The target is a protein kinase domain-containing protein from Xanthomonas citri.

Target sequence: MMSAQLNLDLVAEQLCQQCGFEFKGLLGKGAFKSAYLSVHKSYPFALKIAAIAGDANRLVREADALKECSHASVAKLLQAFSYAHGTHHLWVVYEEYLGGGTLEARLKLGALPPAVVRALGVRLAEVLEHLESKRLVHRDIKPANIMFRDDRDPHPEVSPHFFLRDQALGG

Starting binder sequence: MSKKRKELLEKVKNVKNEEELREAKKILAEAIRKLTEAEKAGKTPVVKEWFELAPYTLDLQIAYPKIKKESQ

Here is the predicted structure of the unmutated complex.
Amino acid sequence: MMSAQLNLDLVAEQLCQQCGFEFKGLLGKGAFKSAYLSVHKSYPFALKIAAIAGDANRLVREADALKECSHASVAKLLQAFSYAHGTHHLWVVYEEYLGGGTLEARLKLGALPPAVVRALGVRLAEVLEHLESKRLVHRDIKPANIMFRDDRDPHPEVSPHFFLRDQALGG
Amino acid sequence: MSKKRKELLEKVKNVKNEEELREAKKILAEAIRKLTEAEKAGKTPVVKEWFELAPYTLDLQIAYPKIKKESQ
């Protein structure tokens, strides 16, 4: 191998091939991280890959803490690990897939019913209290990081189900 | 990963009751612990073993809710 140019799409496809997962496609892409939809035996999950600088010790501590988070509104961390890929150090995460889209996307369709807003507020407070009890602080709470489990319509109903996705947590 | 450990991990694929679930969790936890220790020690080629372990991690996630519903 003459040059180690990083292509996260290829890394994800190769990982799925080697693990026996079905690669379904890109969920989101940033400068140094990407998320992909993958399937194992009809179970969809999010495969997240990030290039990192330095060691993975902080990320390992955050992953360990997230594995202890059992709150229904926190996306479940299934596994996380790091490895060297050429000249890059990669962080890989398997996470519960939430197929109902983001709060950001829902807000573009119009205002949410007051009952849904109140339920979201209660759930977010519960999540923050739970994370605080584990000595974690979520550093990126925004509508783009609040996900619904499925696309069942919460608009006329009072009881939305949601999960906090992007858990860039400090410990 | 040793042949013995691979044979033990095959038990994770078809967990059918609470006792087997408990054993599968122990098997998987030990495999993860060894890989994590090797990774912290900076040992090369743990990535292949992480890839081999990955489907077993997902198999347990698929099995867990089914077993808990049936045992209630």

All structures and outcomes here were computed, with each effect inferred by comparing predicted interfaces rather than measured.

## Trial 1: positions 51 and 58

The binder with F to L at position 51 and L to N at position 58 was predicted to fall far short of the template, the best design so far and here the starting one. It could not be placed reliably. Both positions lie in the binder's third helix, where F51 had touched the target's L15, Q18, C19, F81 and Y83, and L58 its F21, H40, Y43 and F45. Polar asparagine probably suited that aromatic pocket poorly, though the mutations were not separated.

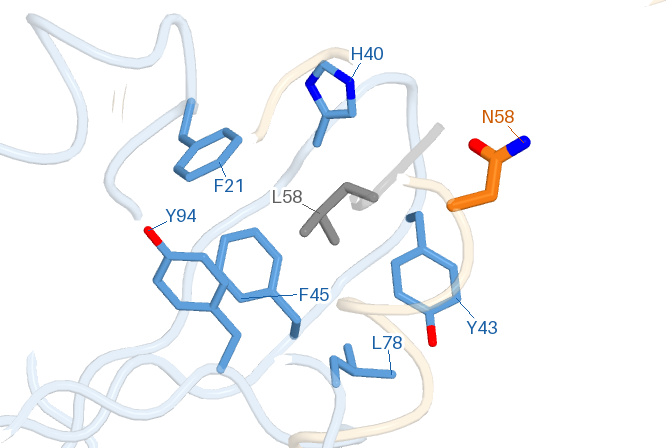
L to N at position 58, overlaid on the template's pose near F21, H40, Y43 and F45, with the old side chain gray, the new one orange and target residues blue. In every panel, a dashed line is a polar contact in that particular model; a bond that most other predictions lack is treated as absent in the text.

## Trial 2: positions 55, 59 and 61

Predicted binding after P to Q at position 55, D to N at position 59 and Q to E at position 61 was far weaker. No dependable complex emerged. In the template, P55 had rested on the target's F21, D59 had engaged its H40 and K41, and Q61 had hydrogen-bonded to its K76. Neutral asparagine cannot keep the salt bridge to K41, one possible cost.

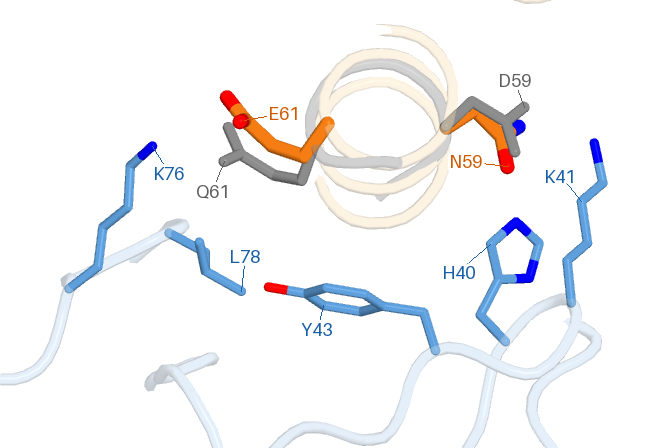
Q to E at position 61 and D to N at position 59, overlaid on the template's pose near target H40, K41, Y43 and K76.

## Trial 3: positions 50 and 54

With W to E at position 50 and A to M at position 54, the binder's modelled grip loosened sharply. Its placement became uncertain. W50 had covered the target's Q79 and F81, while A54 had nestled against its C19, F21 and Y94. Glutamate gave up a broad ring, and methionine may have crowded a tight space.

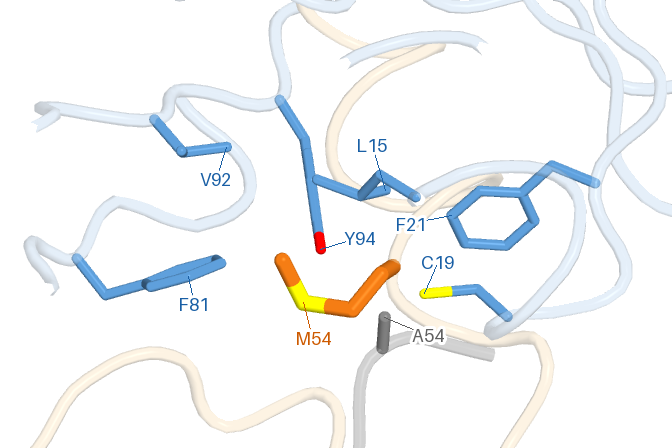
A to M at position 54, overlaid on the template's pose near target C19, F21 and Y94.

## Trial 4: positions 54 and 58

The binder with A to E at position 54 and L to R at position 58 was predicted to underperform the template badly. The model found no convincing fit. Both mutations put a charge where a hydrocarbon side chain had met the target around F21, and burying either was probably costly.

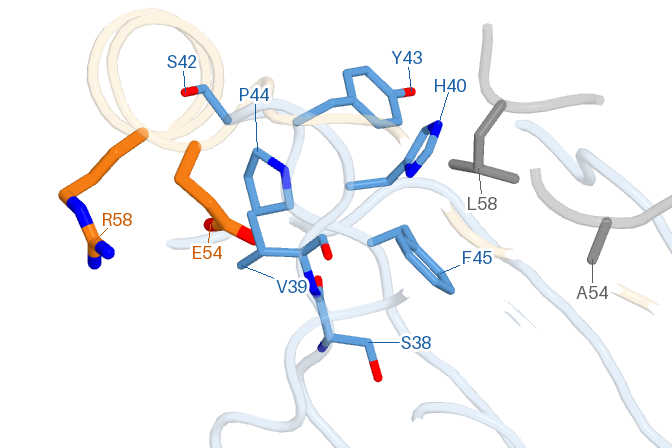
L to R at position 58 and A to E at position 54, overlaid on the template's pose with target H40, Y43 and F45.

## Trial 5: positions 39 and 55

Binding after E to Y at position 39 and P to K at position 55 was computed to be much weaker. The complex was left undefined. E39, in the binder's second helix, had only grazed the target's S82. P55 had been more involved, touching the target's F21 and hydrogen-bonding through its backbone to H40, so replacing this compact ring may have mattered more.

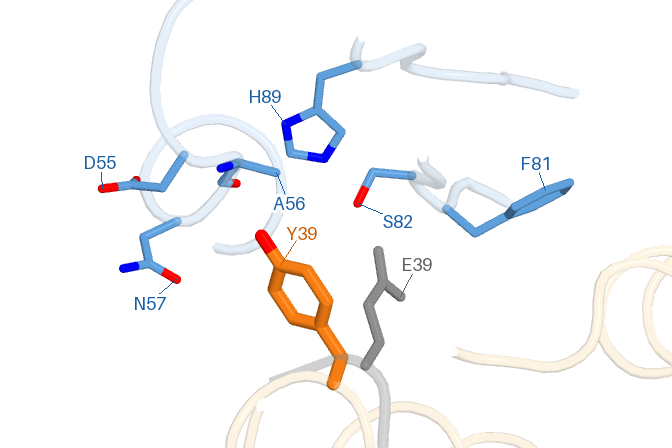
E to Y at position 39, overlaid on the template's pose near target N57, F81 and S82.

## Trial 6: positions 47 and 58

With V to N at position 47 and L to I at position 58, the predicted grip tightened. N47 kept valine's contact with the target's Y83 and added a hydrogen bond to the backbone of its A84, a plausible source of the gain. I58 retained leucine's aromatic partners. The binder's P55 traded its hydrogen bond to the target's H40 for simple contact, and its I62 left H40 and K41. This variant became the template.

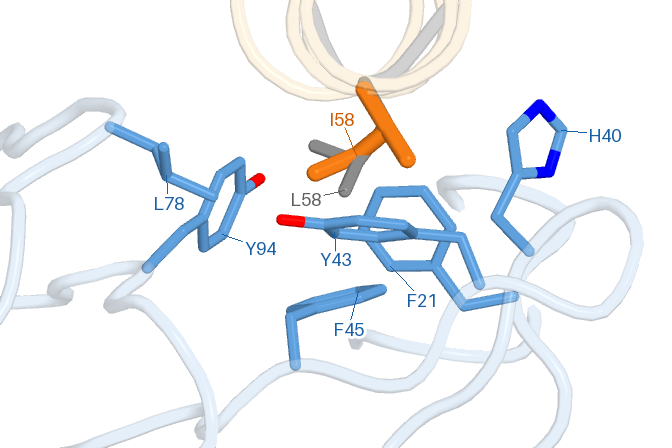
L to I at position 58, among target F21, H40, Y43 and F45.

## Trial 7: positions 50, 58 and 59

The binder with W to F at position 50, I to K at position 58 and D to R at position 59 was predicted to trail the template by a wide margin. No trustworthy arrangement appeared. The ring at 50 shrank, lysine brought charge to the aromatic pocket, and arginine replaced the acidic partner of the target's K41 with a like charge. Any could have contributed.

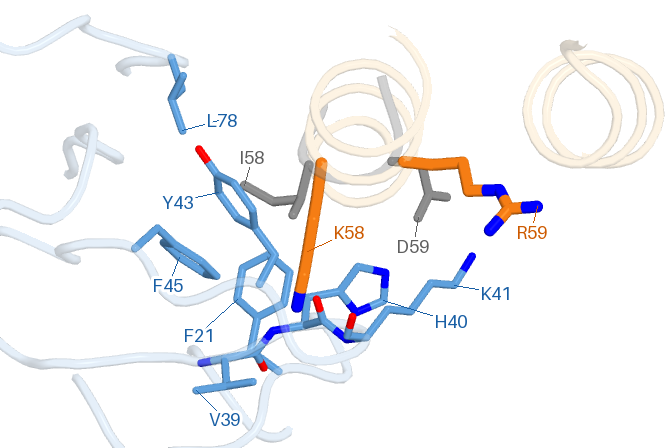
I to K at position 58 and D to R at position 59, overlaid on the template's pose near target F21, H40, K41 and Y43.

## Trial 8: positions 51 and 58

Modelled binding after F to Y at position 51 and I to Y at position 58 was far weaker. The binder's location was unresolved. F51 had lain against the target's Q18, C19 and Y83, where an added hydroxyl may not have fitted. Tyrosine may also have been too bulky for the pocket I58 had filled.

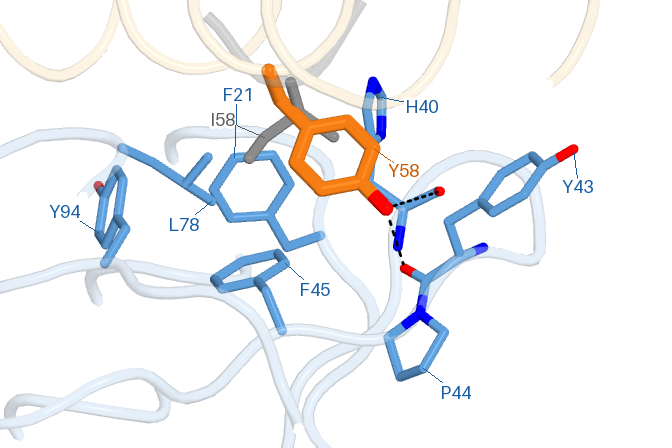
I to Y at position 58, with target F21, H40, Y43 and F45.

## Trial 9: positions 39 and 51

With E to Q at position 39 and F to N at position 51, the computed grip tightened greatly. N51 kept the ring's contacts with the target's Q18, C19 and Y83 while hydrogen-bonding to Q18 and Y83. Q39 reached the backbone of the target's S82 with a hydrogen bond, something an amide can donate and a charged glutamate cannot. These polar matches apparently outweighed the lost contact between binder W50 and target Q79. Both mutations entered the template.

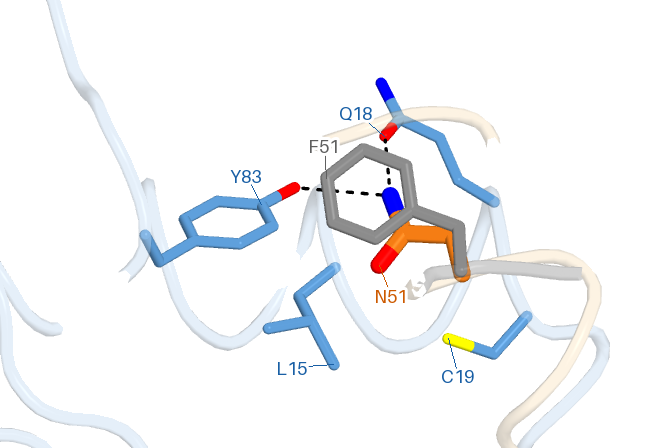
F to N at position 51, beside target L15, Q18, C19 and Y83.

## Trial 10: positions 46 and 60

The binder with V to T at position 46 and L to E at position 60 was predicted to do far worse than the template. It lacked a credible binding position. Neither V46, in a loop, nor L60, in the third helix, had steadily touched the target, so contacts did not explain this. The binder's own fold may have suffered.

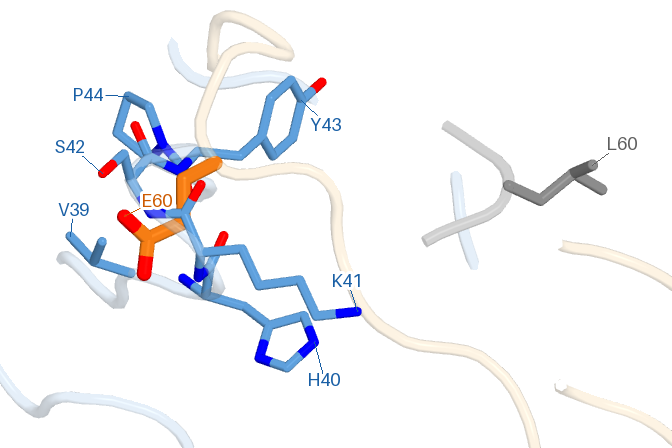
L to E at position 60, overlaid on the template's pose with target H40, K41 and Y43.

## Trial 11: positions 47 and 62

Predicted binding after N to D at position 47 and I to E at position 62 was much weaker. D47 still touched the target's Y83 and hydrogen-bonded to its A84 backbone, though other contact with A84 faded; E62 remained against its Y43. The binder's N51 lost its hydrogen bond to Y83 and its I32 left the target's Q79, while its Q39 and W50 gained hydrogen bonds. These mixed shifts hardly explained the drop, but charges beside aromatic rings may have been costly.

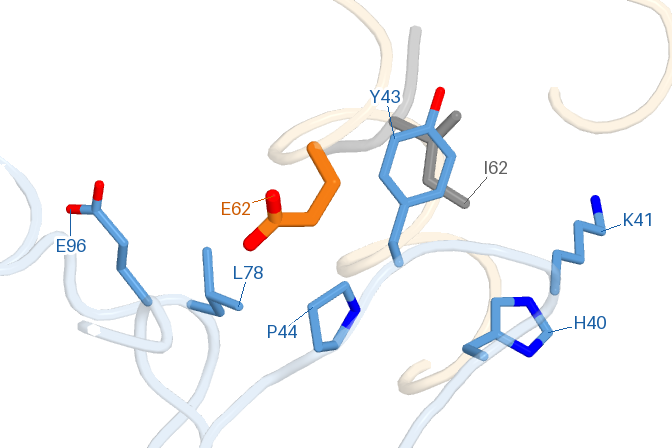
I to E at position 62, near target H40, K41 and Y43.

## Trial 12: positions 51 and 57

With N to F at position 51 and T to R at position 57, the modelled grip loosened. Restored F51 touched the target's Q18, C19 and Y83 but lacked asparagine's hydrogen bonds. R57 kept threonine's contact with the target's L78 and hydrogen-bonded to its backbone, yet brought positive charge near its K76. Either the lost bonds or the repulsion could account for the decline.

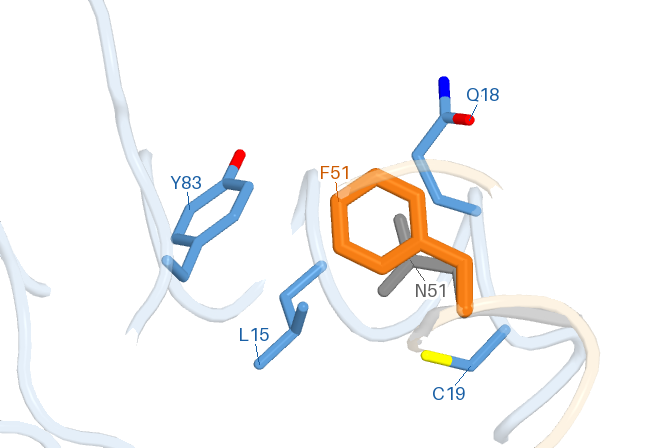
N to F at position 51, beside target Q18, C19 and Y83.

## Trial 13: positions 57, 65 and 71

The binder with T to I at position 57, P to K at position 65 and S to Q at position 71 was predicted to outbind the template. I57 leaned on the target's Q79, whereas threonine had touched its L78. K65 merely brushed the target's Y43 and E96, and Q71 made no lasting contact. The binder's W50 regained Q79 and its Q61 formed hydrogen bonds to the target's Y43 and K76, although its P55 left H40. Added nonpolar surface at 57 or removing a helical proline may have helped. All three were carried forward.

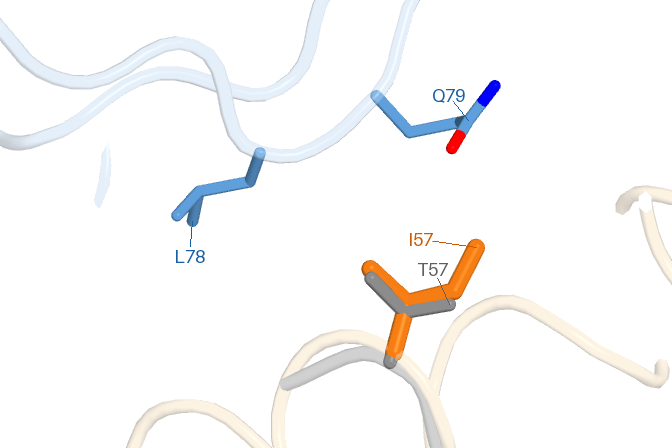
T to I at position 57, next to target L78 and Q79.

## Trial 14: positions 58 and 61

Computed binding after I to V at position 58 and Q to H at position 61 was about the same. The shorter V58 kept the target's F21, H40 and F45 but lost its Y43. H61 preserved the hydrogen bond to Y43 and touched the target's K76 without bonding to it. Similar chemistry seemed tolerable at both positions, and the template was retained.

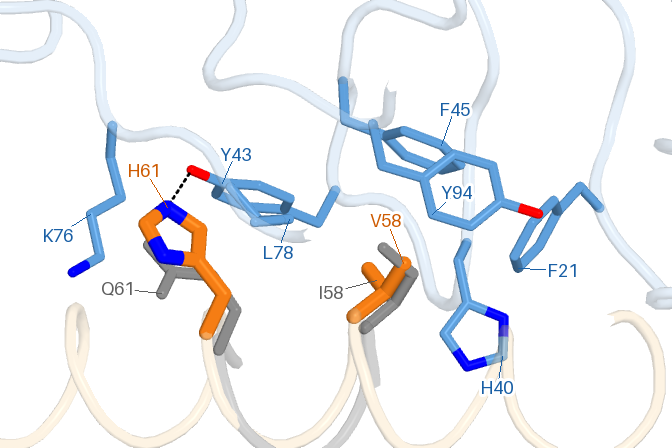
I to V at position 58 and Q to H at position 61, with target F21, Y43, F45 and K76.

## Trial 15: positions 51, 55 and 59

With N to Q at position 51, P to R at position 55 and D to E at position 59, the predicted grip loosened drastically. No reliable complex formed. Q51 and E59 kept their chemistry but grew longer, perhaps overshooting the target's Q18 and Y83, or its H40 and K41. Arginine also replaced the compact proline against the target's F21.

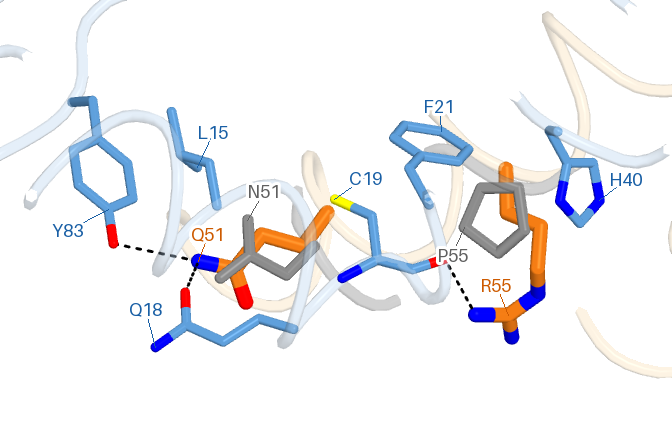
N to Q at position 51 and P to R at position 55, with target Q18, F21, H40 and Y83.

## Trial 16: positions 50 and 54

The binder with W to Q at position 50 and A to V at position 54 was predicted to underperform the template. Q50 kept the target's F81 and hydrogen-bonded to its S82 backbone, but lost its Q79. V54 exchanged the target's C19 for F81. The binder's Q61 also lost its hydrogen bond to the target's K76, suggesting that the helix sat slightly differently.

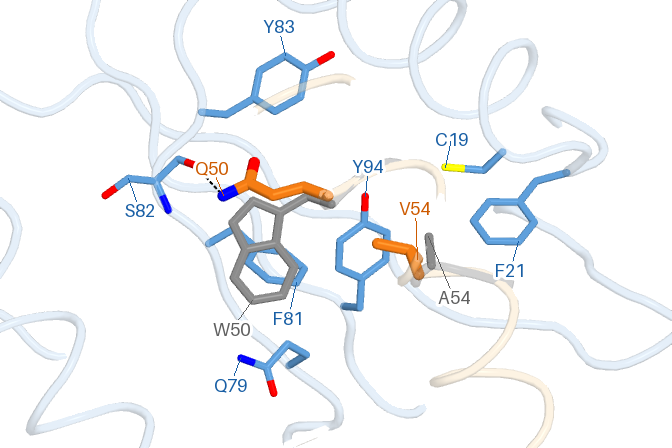
A to V at position 54 and W to Q at position 50, with target C19, F21, Q79 and F81.

## Trial 17: positions 55, 61 and 64

Modelled binding after P to F at position 55, Q to T at position 61 and Y to F at position 64 was far weaker. The binder could not be positioned with confidence. Phenylalanine may have crowded the target's F21, and threonine was probably too short to bridge its Y43 and K76. The binder's Y64 had only skimmed K76.

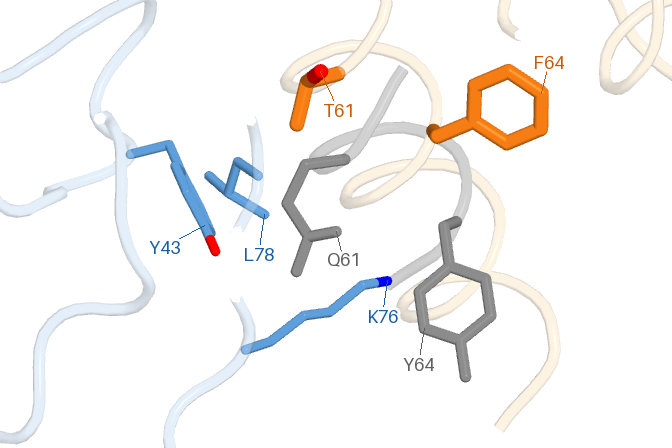
Q to T at position 61 and Y to F at position 64, overlaid on the template's pose near target Y43, K76 and L78.

## Trial 18: positions 54 and 61

With A to V at position 54 and Q to M at position 61, the computed grip loosened greatly. V54 again lost the target's C19, this time touching its Q79. M61 lay against the target's Y43, K76 and L78 without glutamine's hydrogen bonds. The binder's Q39 lost its bond to the target's S82 backbone, and new bonds from its K48 and N51 to target Q18 and L15 apparently did not compensate.

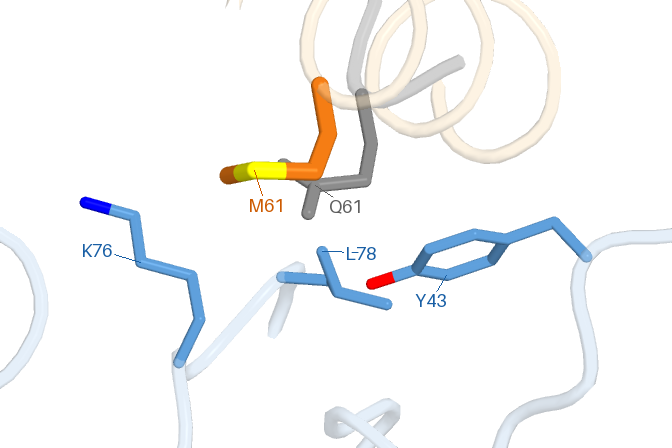
Q to M at position 61, beside target Y43, K76 and L78.

## What the predictions favor

The best design came from trial 13, combining the mutations of trials 6, 9 and 13. It was predicted to bind far better than the start, with a confidently modelled interface.

Final binder sequence: MSKKRKELLEKVKNVKNEEELREAKKILAEAIRKLTEAQKAGKTPVNKEWNELAPYIIDLQIAYKKIKKEQQ

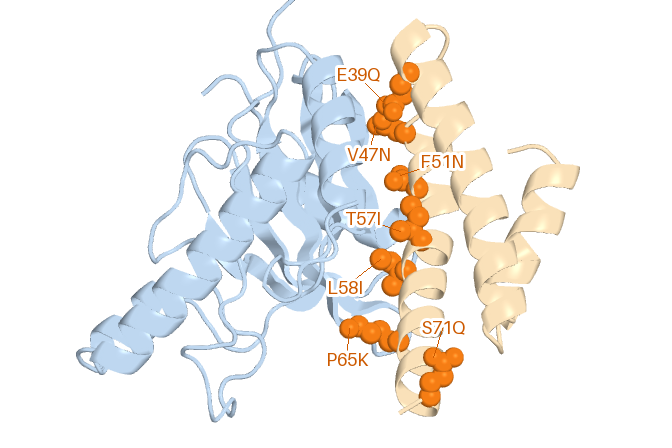
The final complex, with the target pale blue, the binder pale orange and side chains differing from the start as orange spheres.

Mutations always came in groups, so single-position preferences remained inferences. The predictions favored a snug nonpolar center on the binder's third helix: W50 over the target's Q79 and F81, small A54 against its C19, F21 and Y94, P55 on its F21, and a medium aliphatic residue such as I58 among its F21, H40, Y43 and F45. The binder's I32 and I57 added contact with the target's Q79, and I62 with its Y43.

Around this center, they favored polar side chains of matching length: Q39 and N47 for the target's S82 and A84 backbone, N51 for its Q18 and Y83, D59 for its H40 and K41, and Q61, or possibly histidine, beside its Y43 and K76.

They disfavored variants that enlarged binder position 54, replaced W50, P55 or D59, put polar, charged or bulky residues at 58, made 47 or 62 acidic, or placed arginine at 57 near the target's K76. Even V46 and L60, outside the interface, appeared safer left alone.